A phenylalanine, set between a second phenylalanine and a methionine on one helix, marked the site on this target, an HD-GYP domain-containing protein from Epsilonproteobacteria. All structures and binding effects described here were computed, not measured.

Target sequence: MKDINKEIDIAFEKKFLDDFIVMLKLYKPYLHDKINQTGIISTMIGKALGIEEPQYYLAGYYANVGLMSVGNLISKSGHLTEDEYAVVKRHPVLGSEYLERKGLKLCADYTYFHHEMPDGSGYFKESNYPKEAAYINIADVFQGCVTPKPYRPPLTIREAIKATLDDYRSYIMIDQNEVAEIEKVLRAFYETL

Starting minibinder, 63 residues: MSEFIRKLIREGRLDALSAFFLANFFGIPEAREYLEARGFDVEALSKSIRAAVRYLRERGVEL

The two are predicted to dock like this:
């Protein structure tokens, strides 16, 4: 039942990624926090919901690793041009293609879709995708809400919960018990800040 | 993505750390060529970065 070779591959990728995340803390701390905190929140959600698929937990960290390739665009203090923003919006594709080459297809799928929204308003305009990508989207959006930006302070916990979860309260793939458990996770993460 | 990134590379506007991630982590051949043309060995850079991270961890630096 358990695939030992896949577990070894997942452990290797996590360790590989951790080395570069540590480096980012010194050079690009905003990007480090984006990648690391999204992974932490995703992990907390997965544990609260009883997710057993190990590729979900890897995907929480890999969702934003594609941003390493465009670090100077991400940390630019001015506006991005339309072309630059289009490049940044491809980071799920870059991460997903890497994971496909590693044979980690579920991880690649969760990474690819993590900027999609239930109403089809996301990066690729897809509304049919694994709900695991929605959990990672929730983690990513919440991390952004509670992190200072050049143009605004962090949102309050009430504002962040509303901004993160309102689109999911009628989403058929995530029931209201799951939304309630996720809200508890988000509040618990907030208390660690 | 690759067309805009190739443009940045041709124009010398992509920073070396981003080029390194494109080459080493994501396997983009144009980024590898960019770095190698400027005298960087991508594998040696990767090894050096990993060694630096291990050095800091061994001294208990929380990163």
């Amino acid at each position: 039942m358990k695939d030992i070779n896949k577990e070894i591959d997942i452990a290797f990728e996590k360790k590989f990624l951790d080395d570069f995340i540590v480096m980012l803390k010194l050079y690009k701390p905003y990007l480090h926090d984006k990648i690391n905190q999204t992974g932490i929140i995703s992990t907390m959600i997965g544990k609260a919901l009883g997710i057993e698929e190990p590729q979900y937990y890897l995907a929480g960290y890999y969702a934003n690793v594609g941003l390493m390739s465009v670090g100077n665009l991400i940390s630019k203090s001015g506006h991005l041009t339309e072309d630059e923003y289009a490049v940044v919006k491809r980071h799920p594709v870059l991460g997903s293609e890497y994971l496909e080459r590693k044979g980690l297809k579920l991880c690649a799928d969760y990474t690819y879709f993590h900027h999609e929204m239930p109403d089809g308003s996301g990066y690729f305009k897809e509304s049919n995708y694994p709900k695991e990508a929605a959990y990672i989207n929730i983690a990513d959006v919440f991390q952004g809400c509670v992190t200072p930006k050049p143009y605004r302070p962090p949102l309050t916990i009430r504002e962040a919960i509303k901004a993160t979860l309102d689109d999911y309260r009628s989403y058929i793939m995530i029931d209201q018990n799951e939304v309630a458990e996720i809200e508890k996770v988000l509040r618990a993460f907030y208390e660690t800040l | 993505m690759s067309e805009f990134i190739r443009k940045l590379i041709r124009e010398g506007r992509l920073d070396a750390l981003s080029a390194f991630f494109l080459a080493n982590f994501f396997g983009i051949p144009e980024a590898r060529e960019y770095l190698e043309a400027r005298g960087f060995d991508v594998e040696a850079l990767s090894k050096s970065i990993r060694a630096a991270v291990r050095y800091l961890r061994e001294r208990g630096v929380e990163l």

That residue, target Phe20, met binder helices 2 and 5, while binder helix 1 lay near target Val87. Each design was made from the baseline, the best sequence so far, and compared with it.

I28D/R50E/V53K was predicted to weaken binding. Binder Arg50 had rested on target Phe16, Val53 on target Asp19 and Val22, and Ile28 had only grazed target Leu94. The variant could not be placed reliably. New charges beside largely nonpolar surface may have been costly.

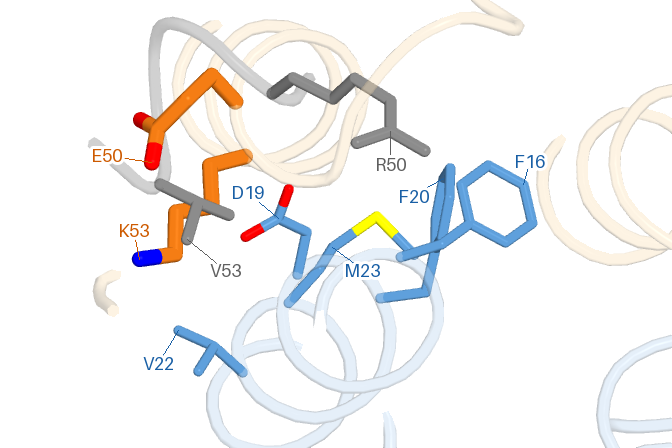
V53K and R50E overlaid on the earlier pose near target Phe16, Asp19 and Val22, with old side chains gray, new ones orange and target residues blue. The close-ups each come from a single predicted structure, whose polar contacts are dashed; the text counts only contacts that most of the models share.

The calculation disfavored D15N/S18L/R50S. Binder Asp15 had hydrogen-bonded to target Asn72, while binder Ser18 and Arg50 had touched target Ser69 and Phe16, respectively. No dependable pose emerged, though leucine plausibly crowded a spot suited to a small polar residue.

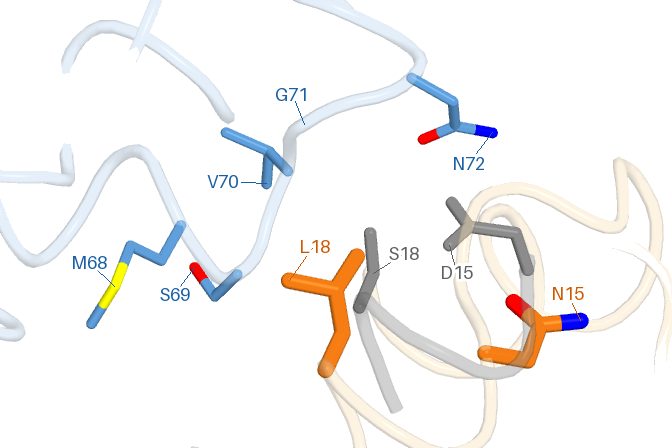
S18L and D15N overlaid on the earlier pose beside target Ser69 and Asn72.

L22A/R50W was predicted to strengthen binding and became the baseline. Binder Ala22 kept leucine's contact with target Ser69. Where binder Arg50 had met target Phe16, Trp50 lay against target Val22, Met23 and Leu26 and hydrogen-bonded to Asp19. An indole offers a broad nonpolar face and an NH donor, which probably suited this patch, although neither swap was tested alone.

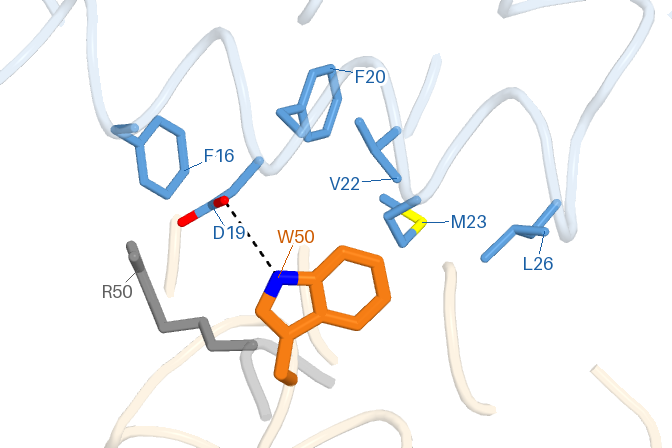
R50W among target Asp19, Val22, Met23 and Leu26.

F25Y was favored by the calculation and carried forward. Like the phenylalanine, binder Tyr25 touched target Phe16 and Tyr98 and made a backbone hydrogen bond to target Arg101, so its own contacts did not explain the gain. Elsewhere, binder Phe26 regained contact with target Tyr98, and binder Arg57 hydrogen-bonded to target Tyr27.

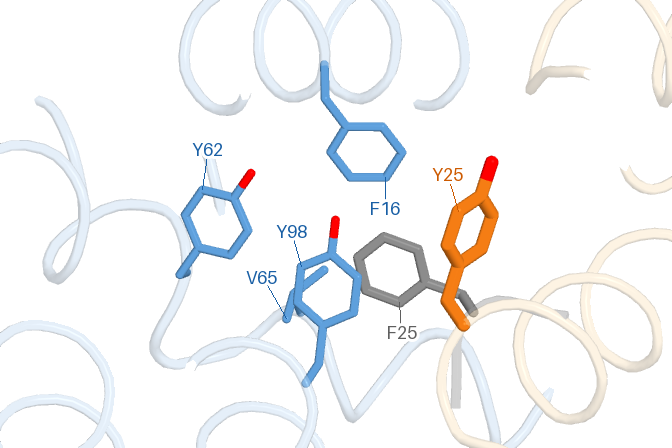
F25Y beside target Phe16, Tyr62, Val65 and Tyr98.

With I5W/A19V/L63F, predicted binding strengthened, and all three swaps were kept. Binder Ile5 had scarcely reached target Ser69, whereas Trp5 spanned target Ser69, Val70 and Val87. Binder position 19 made no lasting contact either way, and position 63 stayed on target Tyr27. The tryptophan's reach was the likeliest cause, but it was not isolated.

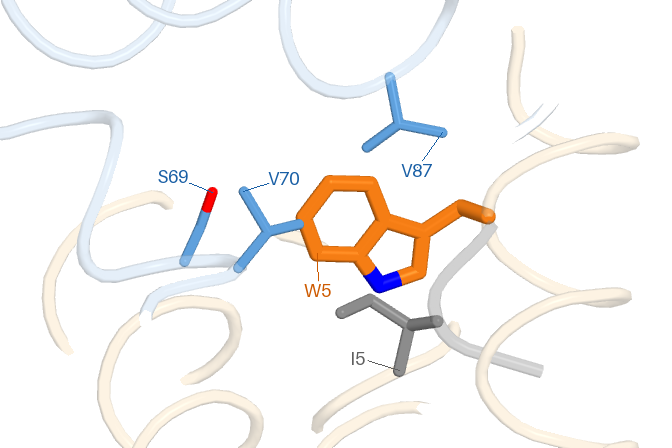
I5W with target Ser69, Val70 and Val87.

The calculation favored F4M/V19I/A37S, which became the baseline. Binder Met4 kept the phenylalanine's contact with target Asp83 but not Ala86, and binder Lys7 gained a salt bridge to that aspartate. Binder positions 19 and 37 remained without steady target contacts. A flexible methionine may have made room for the charge pair, though effects within the binder were also possible.

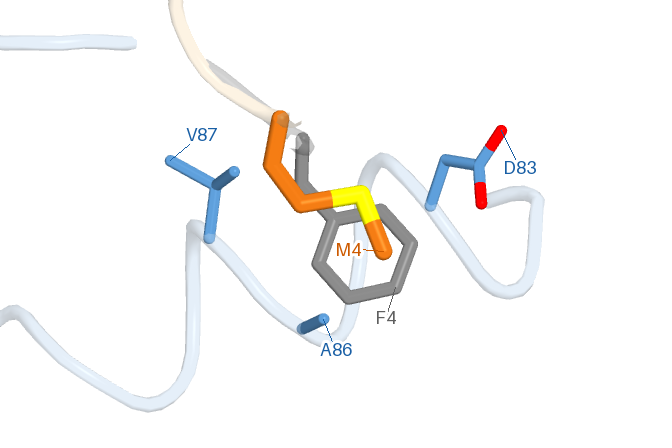
F4M near target Asp83, Ala86 and Val87.

L14A/F26Y was predicted to weaken binding greatly. Binder Leu14 had covered target Val70 and Leu73, and binder Phe26 had nestled among target Val65, Gly66, Ser69, Leu94 and Tyr98. With no trustworthy pose, the cause was uncertain: alanine would remove nonpolar surface, and tyrosine might push a hydroxyl into a snug pocket.

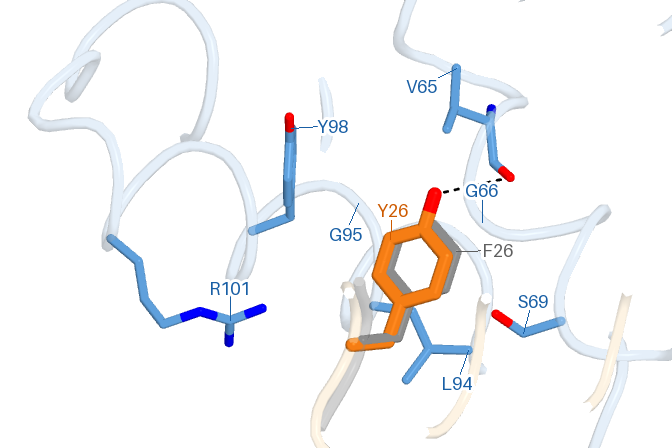
F26Y among target Val65, Gly66, Leu94 and Tyr98.

K7Y/F26W/F63V was strongly disfavored by the calculation. Binder Tyr7 lost lysine's salt bridge to target Asp83 and found no stable partner. Binder Trp26 stayed in the pocket and hydrogen-bonded to target Ser69, and binder Val63 still met target Tyr27. However, binder Leu14 left target Val70 and Leu73, suggesting that the larger ring may have shifted the binder.

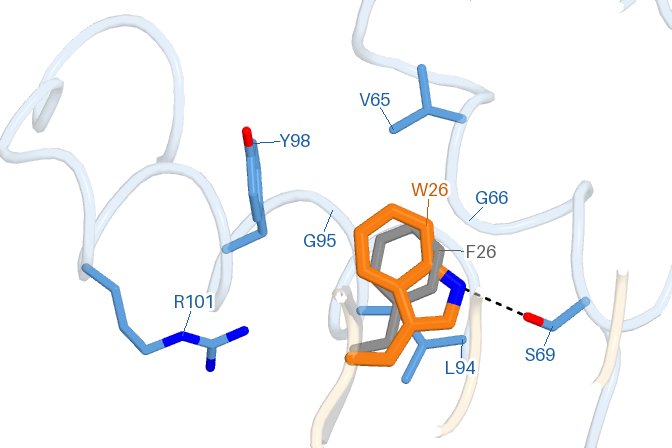
F26W with target Val65, Ser69, Leu94 and Tyr98.

For L14H/L17F/F21M, the prediction was much weaker binding. In the baseline, binder Leu14 had touched target Val70 and Leu73, Leu17 target Met68, and Phe21 target Phe20, Met23 and Met68. The variant's placement was unresolved, but reshaping these hydrophobic side chains together probably spoiled their fit.

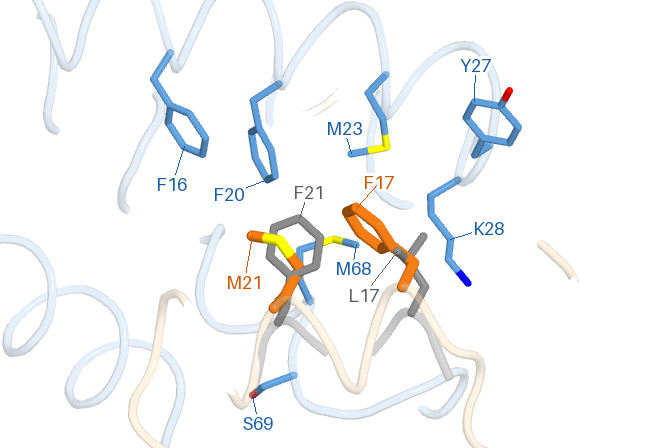
F21M and L17F near target Phe20, Met23 and Met68.

The calculation heavily disfavored S18A/F21M/F63L. Binder Ser18 had touched target Val70 and hydrogen-bonded to the backbone of target Gly71 and Asn72 and to the Asn72 side chain. Lacking a hydroxyl, Ala18 merely leaned on target Ser69. Binder Met21 kept target Phe20 and Met68 but lost Met23, while binder Leu63 stayed on target Tyr27. Either loss could have contributed.

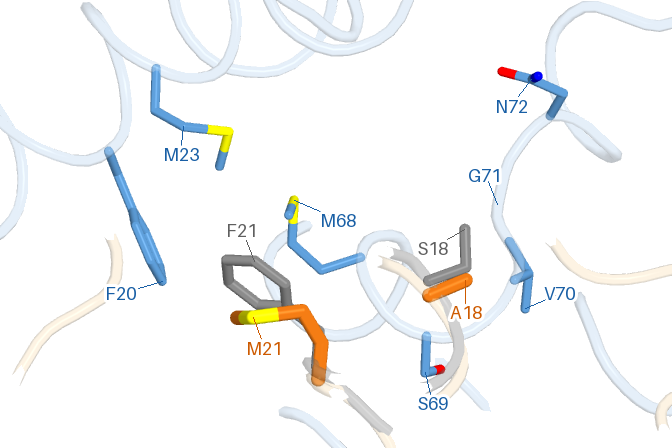
S18A and F21M with target Phe20, Met23, Gly71 and Asn72.

M4T/R57Y left predicted binding essentially unchanged and was not adopted. Binder Thr4 kept methionine's contact with target Asp83 and added Val87. Binder Arg57 had by then only brushed target Tyr27, and Tyr57 made no persistent contact. Both positions appeared fairly tolerant.

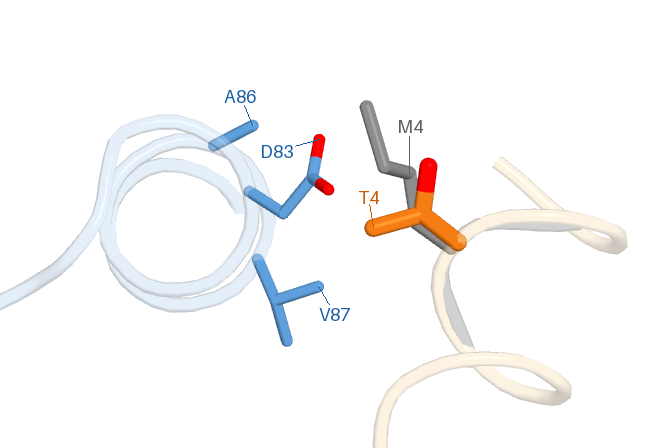
M4T beside target Asp83, Ala86 and Val87.

F21V alone was predicted to weaken binding sharply. Binder Val21 reached target Met68 and Ser69 but gave up Phe20 and Met23. The short, branched side chain apparently could not bridge the target's helices as the ring had. Nearby, binder Leu17 lost target Met68, and binder Ser18 lost its bond to the target Asn72 backbone.

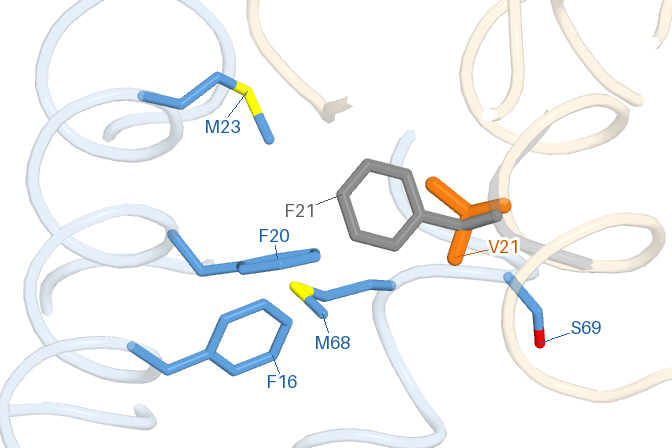
F21V among target Phe20, Met23, Met68 and Ser69.

L14E was disfavored by the calculation. Binder Glu14 still touched target Val70, but traded leucine's packing against target Leu73 for contact with Asn72 and hydrogen bonds to the backbone of Gly71, Asn72 and Leu73. Those bonds may not have repaid the cost of stripping water from a carboxylate. Binder Trp5 also lost target Val70 and Val87, and binder Lys7 lost its salt bridge.

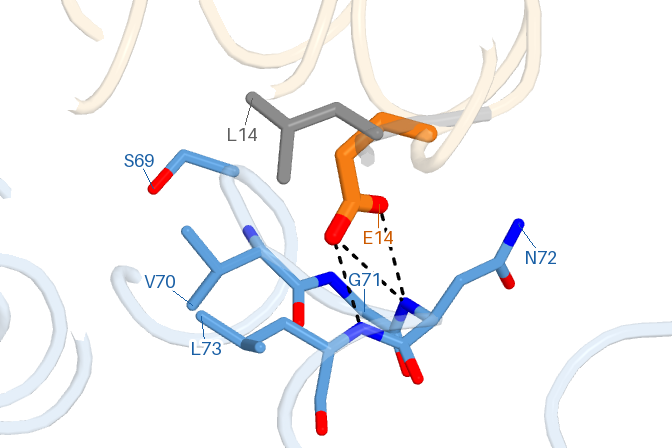
L14E beside target Val70, Gly71, Asn72 and Leu73.

L8Y/S18T/Y25V weakened predicted binding by a wide margin. Binder Tyr8 added target Leu73 to leucine's contact with Val87. Binder Thr18 still hydrogen-bonded to target Asn72 but lost serine's bonds to the target backbone, perhaps because of its extra methyl. Binder Val25 retained target Tyr98 and Arg101 but no longer reached Phe16. These effects could not be separated.

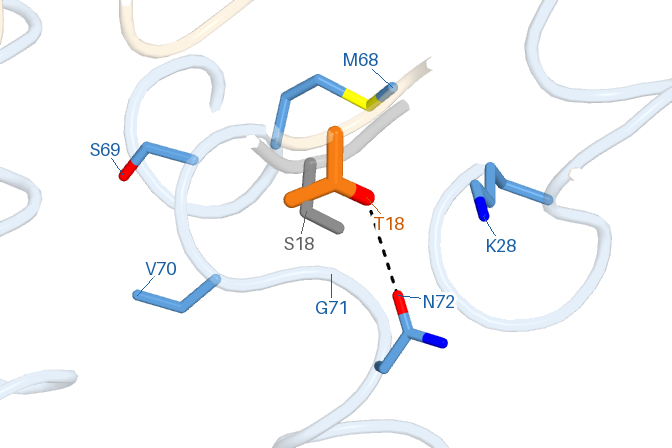
S18T near target Ser69, Val70, Gly71 and Asn72.

The calculation strongly disfavored M4E/W5I/W50E. Binder position 4 moved from target Asp83 to Val87, possibly through repulsion between the acids. Binder Ile5 only skimmed target Val87, and binder Glu50 held none of tryptophan's contacts with target Asp19, Val22, Met23 and Leu26. Removing both indoles probably loosened both flanks of the interface.

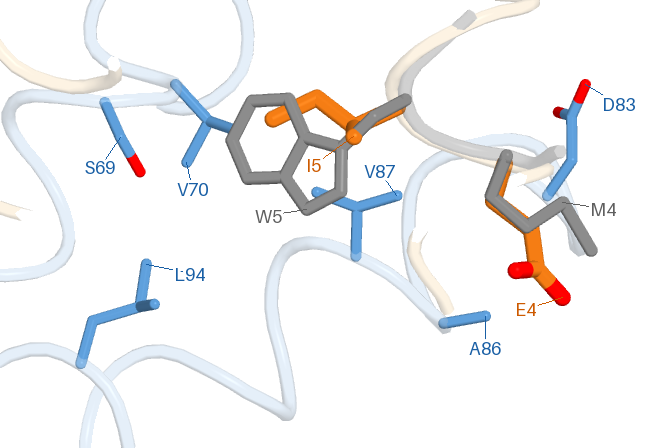
W5I and M4E with target Ser69, Val70, Asp83 and Val87.

The best design overall was the baseline reached with F4M/V19I/A37S. It carried F4M/I5W/A19I/L22A/F25Y/A37S/R50W/L63F relative to the start, was predicted to bind far more strongly, and had a confidently modelled interface.

Final sequence: MSEMWRKLIREGRLDALSIFFAANYFGIPEAREYLESRGFDVEALSKSIWAAVRYLRERGVEF

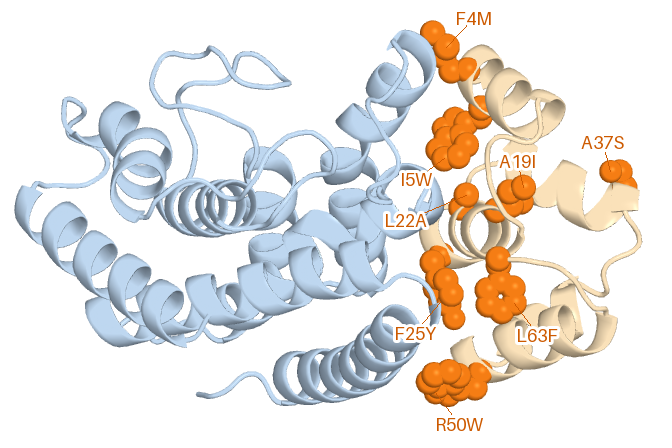
The whole final complex, with the target pale blue, the binder pale orange and side chains that differ from the start as orange spheres.

The predictions favored an aromatic core on binder helix 2: Phe21 across target Phe20, Met23 and Met68, Tyr25 against target Phe16 and Tyr98, and Phe26 in the pocket around target Gly66. Beside it, they favored a nonpolar binder Leu14 on target Val70 and Leu73, and a small, hydrogen-bonding Ser18 at target Gly71 and Asn72. On the flanks, favored designs placed binder Trp5 on target Val70 and Val87, Trp50 between target Asp19 and Leu26, and Lys7 opposite target Asp83.

The clearest things to avoid, from single swaps, were valine at binder position 21 and glutamate at 14. Combined swaps also argued, less directly, against enlarging binder Phe26, replacing Ser18, shrinking Tyr25 or putting an acid at position 50. Extra hydrogen bonds did not improve predicted binding in the designs where binder position 14 lost hydrophobic packing.